# Substitutions in a minibinder against a thioredoxin-like fold protein

The surface covered by this binder consisted mostly of loops, with a little helix alongside. It belonged to a thioredoxin-like fold domain-containing protein from the Bacteroidota/Chlorobiota group, and the sequence used may be just one domain of that protein.

Target sequence: MVSVKVQYFRGCPNSDEMLRRVKEAIKDLPNIEYYEELIETEEKARQVGFRGSPTLLINGKDFEGIPIPPVASLSCRVYLKGLPKVEEIRNRILELINQ

Starting minibinder, 94 residues: GRRALRRLLRRVRRILRRTERELRATGRDDAEIRRLRSLAAAAMAQLRRLFRLLAAIRTQAELDYVTRRARIAHNHARNLRDVFYEEFIYPAMQ

Computed backbone of the complex, before any changes:
């Protein structure tokens, strides 16, 4: 069982595309627990260590490996090199399924 | 209040205007700079919408909503600036 969670805020430019890519990556995979976690308050952002919207967590680990920020806030995450590709997401999950 | 909200939006505008100027001043046009420039432009467009909403506030609920949106815009503007500085400005100062 692999946990796949997208933490997001609707007002950020990459949120919808990350949701689309993740859903495409997992659509035919077995044993996936998929969650969408809407982060709408500063309190919730602090509680979950929000890295900004969108954030992809696989088995609780950030896809790009950035740490929980020292001061979590309700903000938009900058993907300087672009969002992870569908294939990259899928391959990471397949590696975990095959463990 | 309304006055504090206006001050917050002006601060966001100052951050974004400076970031846009400094992005142009790099003289670069690689994919990462273009991505930052596009994000700054989108943030500025969002900010212009927030100024319009500020002008139309009539209720406390509307004030609370626009204030919440302004705080998010402030967080985003600071984050965008910080990413730009960390990835392009600070290394160039080394």
């Amino acid at each position: 069982m692999v946990s796949v969670k997208v933490q997001y805020f609707r007002g950020c430019p990459n949120s919808d595309e990350m949701l689309r890519r993740v859903k495409e990556a997992i659509k035919d995979l077995p044993n996936i627990e998929y969650y969408e976690e809407l982060i709408e308050t500063e309190e919730k952002a602090r509680q979950v260590g929000f890295r900004g919207s969108p954030t992809l967590l696989i088995n609780g680990k950030d896809f790009e490996g950035i740490p929980i920020p020292p001061v979590a806030s309700l903000s938009c995450r900058v993907y300087l090199k672009g969002l992870p590709k569908v294939e990259e997401i899928r391959n990471r999950i397949l590696e975990l399924i095959n463990q | 209040g309304r006055r504090a909200l206006r001050r917050l939006l002006r601060r966001v505008r100052r951050i974004l205007r400076r970031t846009e100027r400094e992005l142009r001043a790099t003289g670069r046009d690689d994919a990462e700079i273009r991505r930052l420039r596009s994000l700054a432009a989108a943030a500025m467009a969002q900010l212009r919408r927030l100024f319009r909403l500020l002008a139309a506030i009539r209720t406390q609920a509307e004030l609370d909503y626009v204030t919440r949106r302004a705080r998010i815009a402030h967080n985003h503007a600071r984050n965008l600036r910080d990413v730009f500085y960390e990835e392009f400005i600070y290394p160039a100062m080394q």

The binder met the target with its second and third helices. Each trial changed the parent, meaning the best design up to that point. Every structure and effect on binding here was computed, not measured.

## Trial 1: R35N and Y90R

Binder Arg35, in helix 2, hydrogen-bonded to the backbone of target Leu80 and lay against Leu80 and Lys81. Binder Tyr90, in helix 3, had no lasting target contact. Together, the substitutions conserved the predicted affinity, and neither was kept.

Asn35 bonded to the backbone of target Tyr79 and Leu80, while Arg90 stayed off the interface. The binder's own Leu80 replaced its Leu39 against target Val78. The added hydrogen bond may have offset the lost packing.

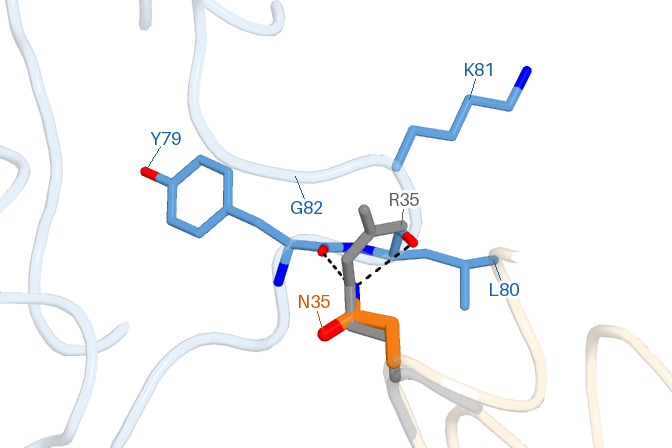
R35N beside target Tyr79, Leu80 and Lys81, with the old side chain gray, the new one orange and target residues blue. Only one of the repeated predictions is pictured each time, with dashes for its possible hydrogen bonds; some don't hold up in repeat predictions, and the text doesn't count them.

## Trial 2: R68H and H76F

In helix 3, binder Arg68 bonded to the backbone of target Glu40, and binder His76 touched target Cys76 and bonded to its backbone. Against the parent, this pair won on predicted binding, and both were carried forward.

His68 only grazed target Glu40 and Leu74. Phe76 gave up the histidine's hydrogen bond but rested on target Cys76 and Val78, while binder Leu39 slipped off Val78. Better nonpolar packing was a plausible cause, although this trial did not separate the substitutions.

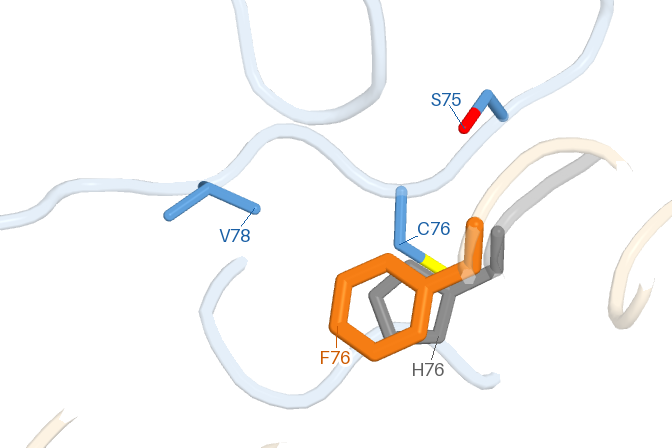
H76F with target Ser75, Cys76 and Val78.

## Trial 3: E87L

Binder Glu87, in helix 3, leaned on target Leu80. With E87L, the binder was a much weaker predicted hit than the parent.

Leu87 made no consistent target contact. Leucine might seem a natural partner for another leucine, but its shorter, branched side chain may have been unable to lie where glutamate did.

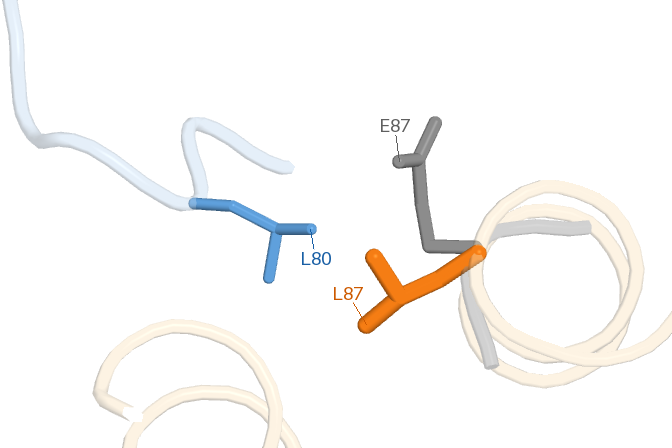
E87L near target Leu80.

## Trial 4: R35S and H68E

Binder Arg35 bonded to the backbone of target Leu80 and stretched along Leu80, Lys81 and Gly82, while binder His68 brushed target Glu40 and Leu74. These substitutions left the modelled hold far looser than the parent's.

The binder could not be placed reliably, so there were no new contacts to interpret. Repulsion between Glu68 and target Glu40 was one possibility.

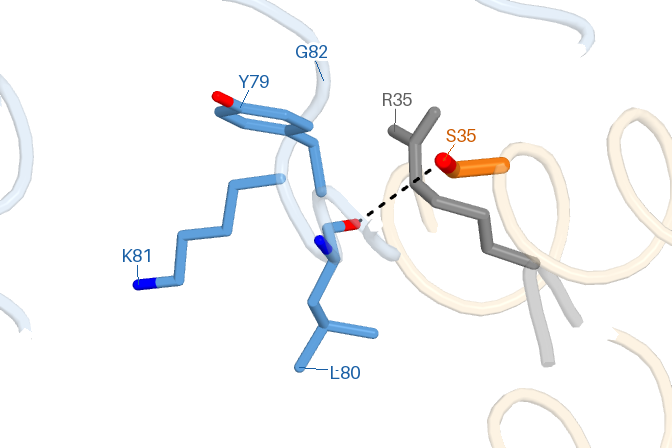
R35S with the target loop from Tyr79 to Gly82.

## Trial 5: N75Y

Binder Asn75, in helix 3, hydrogen-bonded to target Glu42 and the Leu74 backbone, and touched Ser75. In the prediction, N75Y seemed to hurt binding badly.

Tyr75 still bonded to target Glu42 and pressed against Phe9, Leu74 and Ser75, but the backbone bond was gone. Binder Ile72 lost target Leu74 and gained Gly11, and binder His68 picked up target Phe9. The ring probably crowded a spot that suited a small amide.

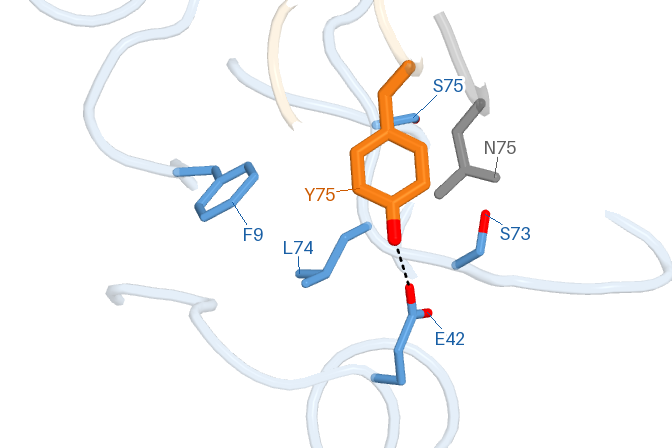
N75Y among target Phe9, Glu42, Leu74 and Ser75.

## Trial 6: H68W

Binder His68 had only glancing contact with target Glu40 and Leu74. Introducing tryptophan gave about the same predicted affinity, so histidine stayed.

Trp68 bonded to the backbone of target Glu40 and lay on Leu74. These added contacts brought no clear gain, perhaps because the position sat at the rim of the site.

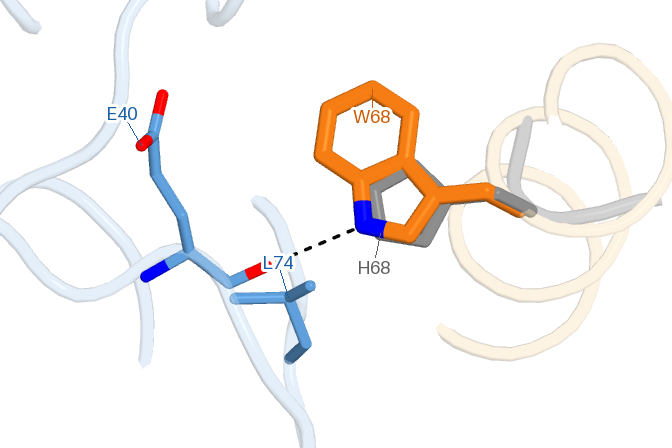
H68W next to target Glu40 and Leu74.

## Trial 7: R35M and V83F

Binder Arg35 held the target's Leu80 to Gly82 stretch through packing and a backbone hydrogen bond. Binder Val83, in helix 3, touched target Val78 and Leu80. The pair lost heavily to the parent on computed binding.

No dependable bound arrangement emerged. Methionine lacks arginine's hydrogen-bond donors, and phenylalanine may have been too bulky, but neither could be blamed individually.

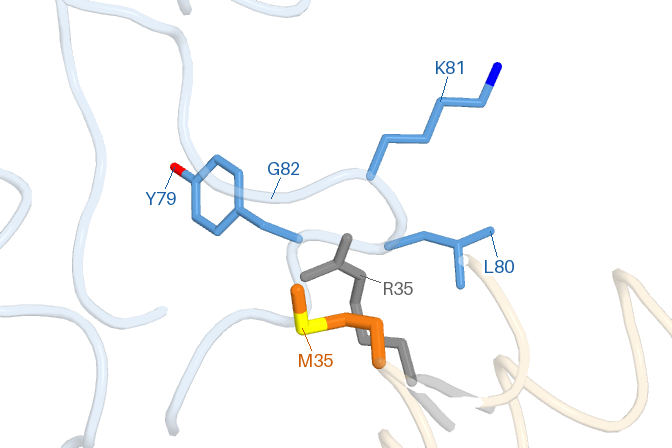
R35M facing target Tyr79, Leu80, Lys81 and Gly82.

## Trial 8: R35S

This time the only residue replaced was binder Arg35, which lay along target Leu80, Lys81 and Gly82. The serine variant was a weaker predicted hit than the parent.

Ser35 kept the bond to the target Leu80 backbone but lost the packing, without the Tyr79 bond that may have compensated in Asn35. The drop was smaller than in trial 4, suggesting that H68E had added harm there.

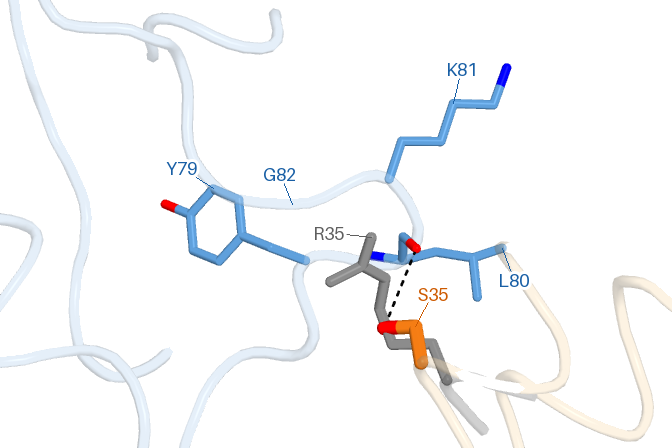
R35S alongside target Leu80, Lys81 and Gly82.

## Trial 9: I72V

Binder Ile72, in helix 3, sat against target Phe9 and Leu74. Trimming it to valine left the predicted grip much looser.

Val72 touched the same residues, so the contacts alone did not explain the loss. With one carbon fewer, valine presumably filled this hydrophobic patch less well.

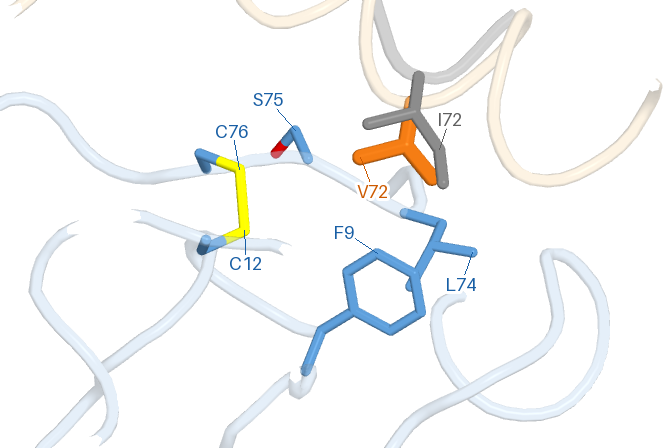
I72V with target Phe9, Cys12 and Leu74.

## Trial 10: L39Y

Binder Leu39, in helix 2, scarcely reached target Val78. L39Y appeared to help predicted binding greatly, and this design became the parent.

Tyr39 nestled against target Pro13, Val78 and Tyr79, and hydrogen-bonded to Asn14 and the Tyr79 backbone, although binder Phe76 lost target Val78. Tyrosine likely filled underused space, its ring and hydroxyl bridging separate stretches of the target chain.

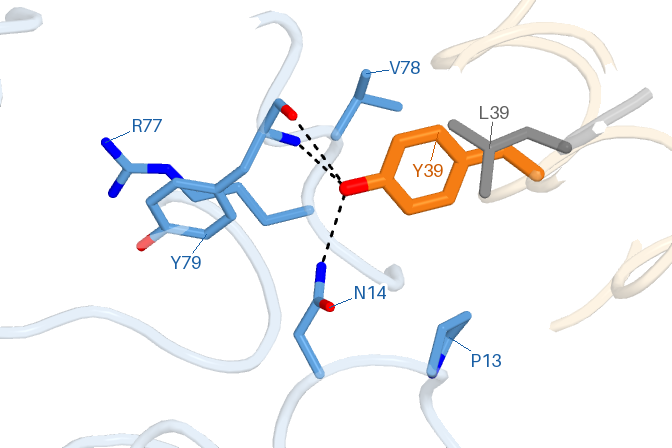
L39Y among target Pro13, Asn14, Val78 and Tyr79.

## Trial 11: D29N

Binder Asp29 lay in a loop with no persistent target contact. With asparagine there, the computed affinity was conserved, and the parent stood.

Asn29 did not engage the target either, which probably explained why losing the charge mattered little.

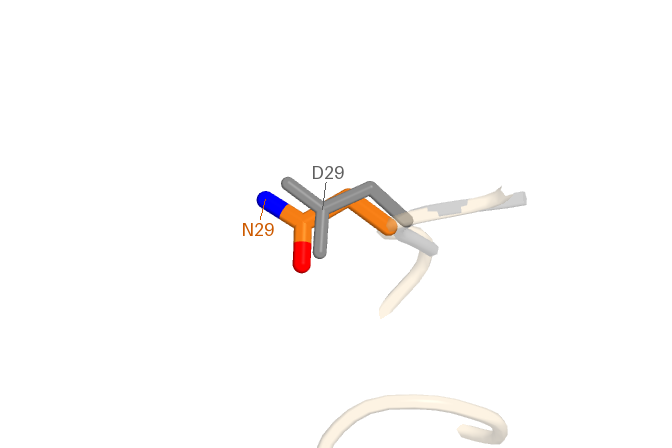
D29N, with no target residue near enough to draw.

## Trial 12: F76H

Binder Phe76 now rested on target Pro13 and Cys76, and its backbone bonded to target Ser75. Restoring histidine lost to the parent by a wide margin on predicted binding.

His76 touched target Cys76 and bonded to its backbone, but dropped the Pro13 and Ser75 contacts. Binder Val83 gained target Leu80. The position apparently preferred a nonpolar side chain, supporting a role for H76F in trial 2.

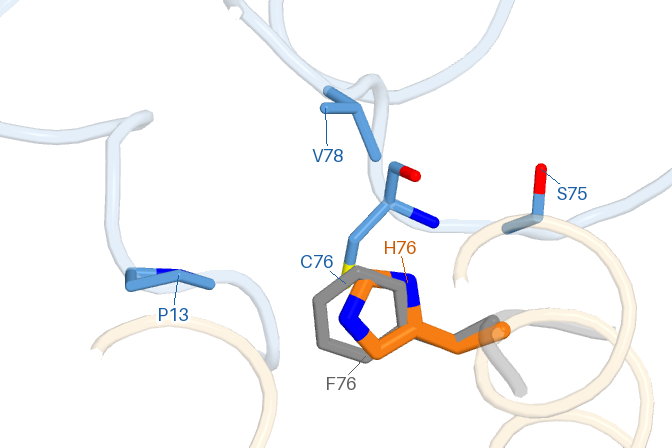
F76H beside target Pro13, Ser75 and Cys76.

## Trial 13: I72M

Binder Ile72 still contacted target Phe9 and Leu74. With methionine, the binder was predicted to be a weaker hit.

Met72 kept both partners, so again the contacts gave no explanation. Since a shorter residue and a longer, more flexible one both fell behind, isoleucine's particular shape likely mattered.

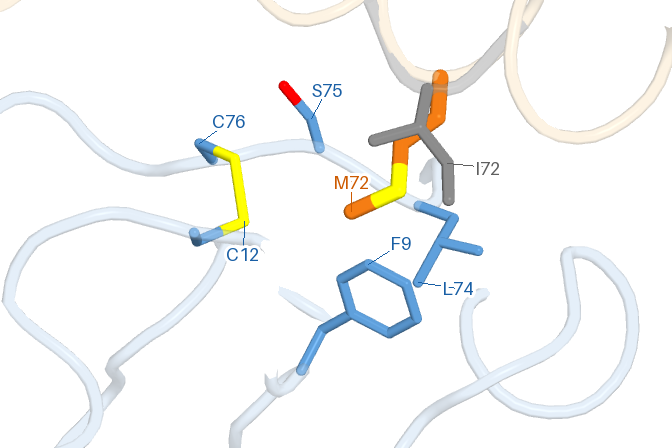
I72M near target Phe9, Cys12 and Leu74.

## Trial 14: F76I

Isoleucine replaced binder Phe76, whose ring covered target Pro13 and Cys76. This left the modelled hold about as it was, and phenylalanine was retained.

Ile76 lay against target Ser75 and Cys76, and binder Val83 gained target Leu80. Neither an aromatic ring nor the Pro13 contact seemed essential. Hydrophobic character better explained why isoleucine held up where histidine had not.

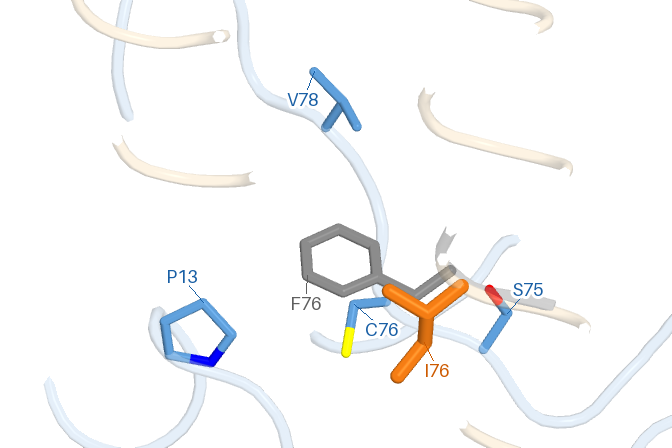
F76I with target Pro13, Ser75, Cys76 and Val78.

## Trial 15: Q46R

Binder Gln46, in helix 2, hydrogen-bonded to the backbone of target Gly11. Q46R seemed to hurt predicted binding.

Arg46 merely skimmed target Gly11 and Pro13, and binder Phe76 shifted from target Pro13 to Val78. Arginine was perhaps too long to reproduce the amide's hydrogen bond.

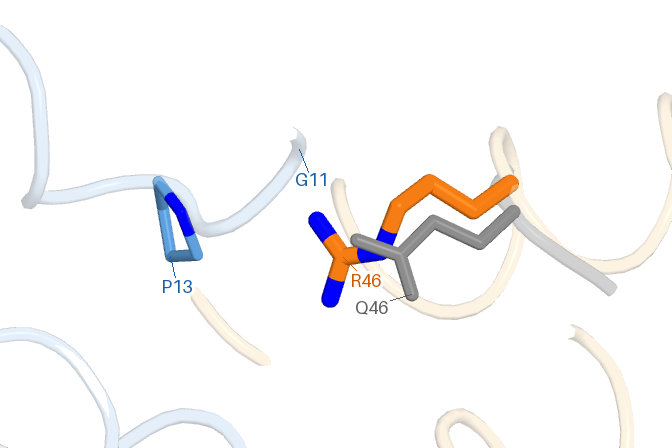
Q46R next to target Gly11 and Pro13.

## Trial 16: H68Y and F76H

In this parent, binder His68 bonded to the backbone of target Glu40, and binder Phe76 contacted target Pro13, Ser75 and Cys76. Together, the substitutions compromised the predicted affinity and were dropped.

Tyr68 kept the backbone bond and added packing against target Phe9, Glu40 and Leu74, while His76 again engaged only target Cys76. The loss was milder than with F76H alone, so tyrosine may have partly compensated.

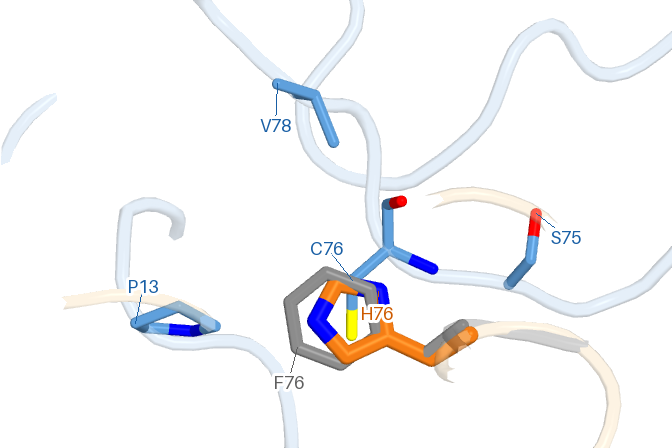
F76H facing target Pro13, Ser75, Cys76 and Val78.

## The final design and what this target wants

The best design carried L39Y, R68H and H76F. It was predicted to bind far better than the start, with a confidently modelled interface.

Final sequence: GRRALRRLLRRVRRILRRTERELRATGRDDAEIRRLRSYAAAAMAQLRRLFRLLAAIRTQAELDYVTHRARIAHNFARNLRDVFYEEFIYPAMQ

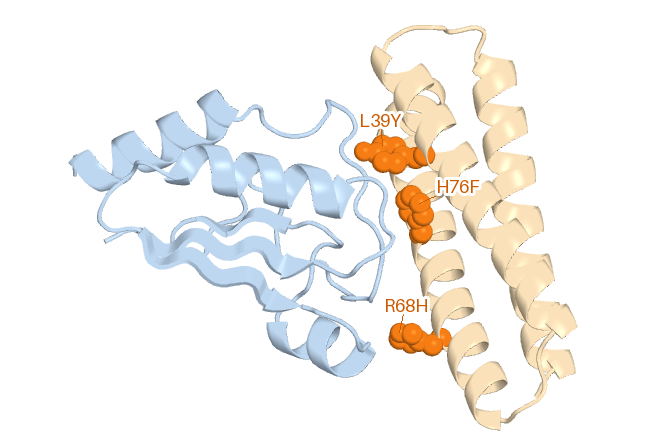
The final complex, with the target pale blue, the binder pale orange and side chains that differ from the start as orange spheres.

On binder helix 2, the predictions favored tyrosine at 39, bridging target Pro13 and Asn14 to Val78 and Tyr79. They also favored Gln46 for the target Gly11 backbone and Arg35 for the target Leu80 backbone, though asparagine at 35 tied in a paired trial.

On helix 3, they favored isoleucine at 72 against target Phe9 and Leu74, a small amide at 75 for target Glu42 and the Leu74 backbone, and a hydrophobic residue at 76, either phenylalanine or isoleucine. Position 68 tolerated larger rings. Binder Glu32, Leu36, Glu87 and Phe88 gathered around target Leu80, though only Glu87 was tested.

The predictions argued against serine at 35, arginine at 46, valine or methionine at 72, tyrosine at 75, histidine at 76 and leucine at 87, as well as R35M with V83F and probably glutamate at 68. Overall, they favored closely fitted nonpolar packing combined with hydrogen bonds to the target's exposed loop backbone.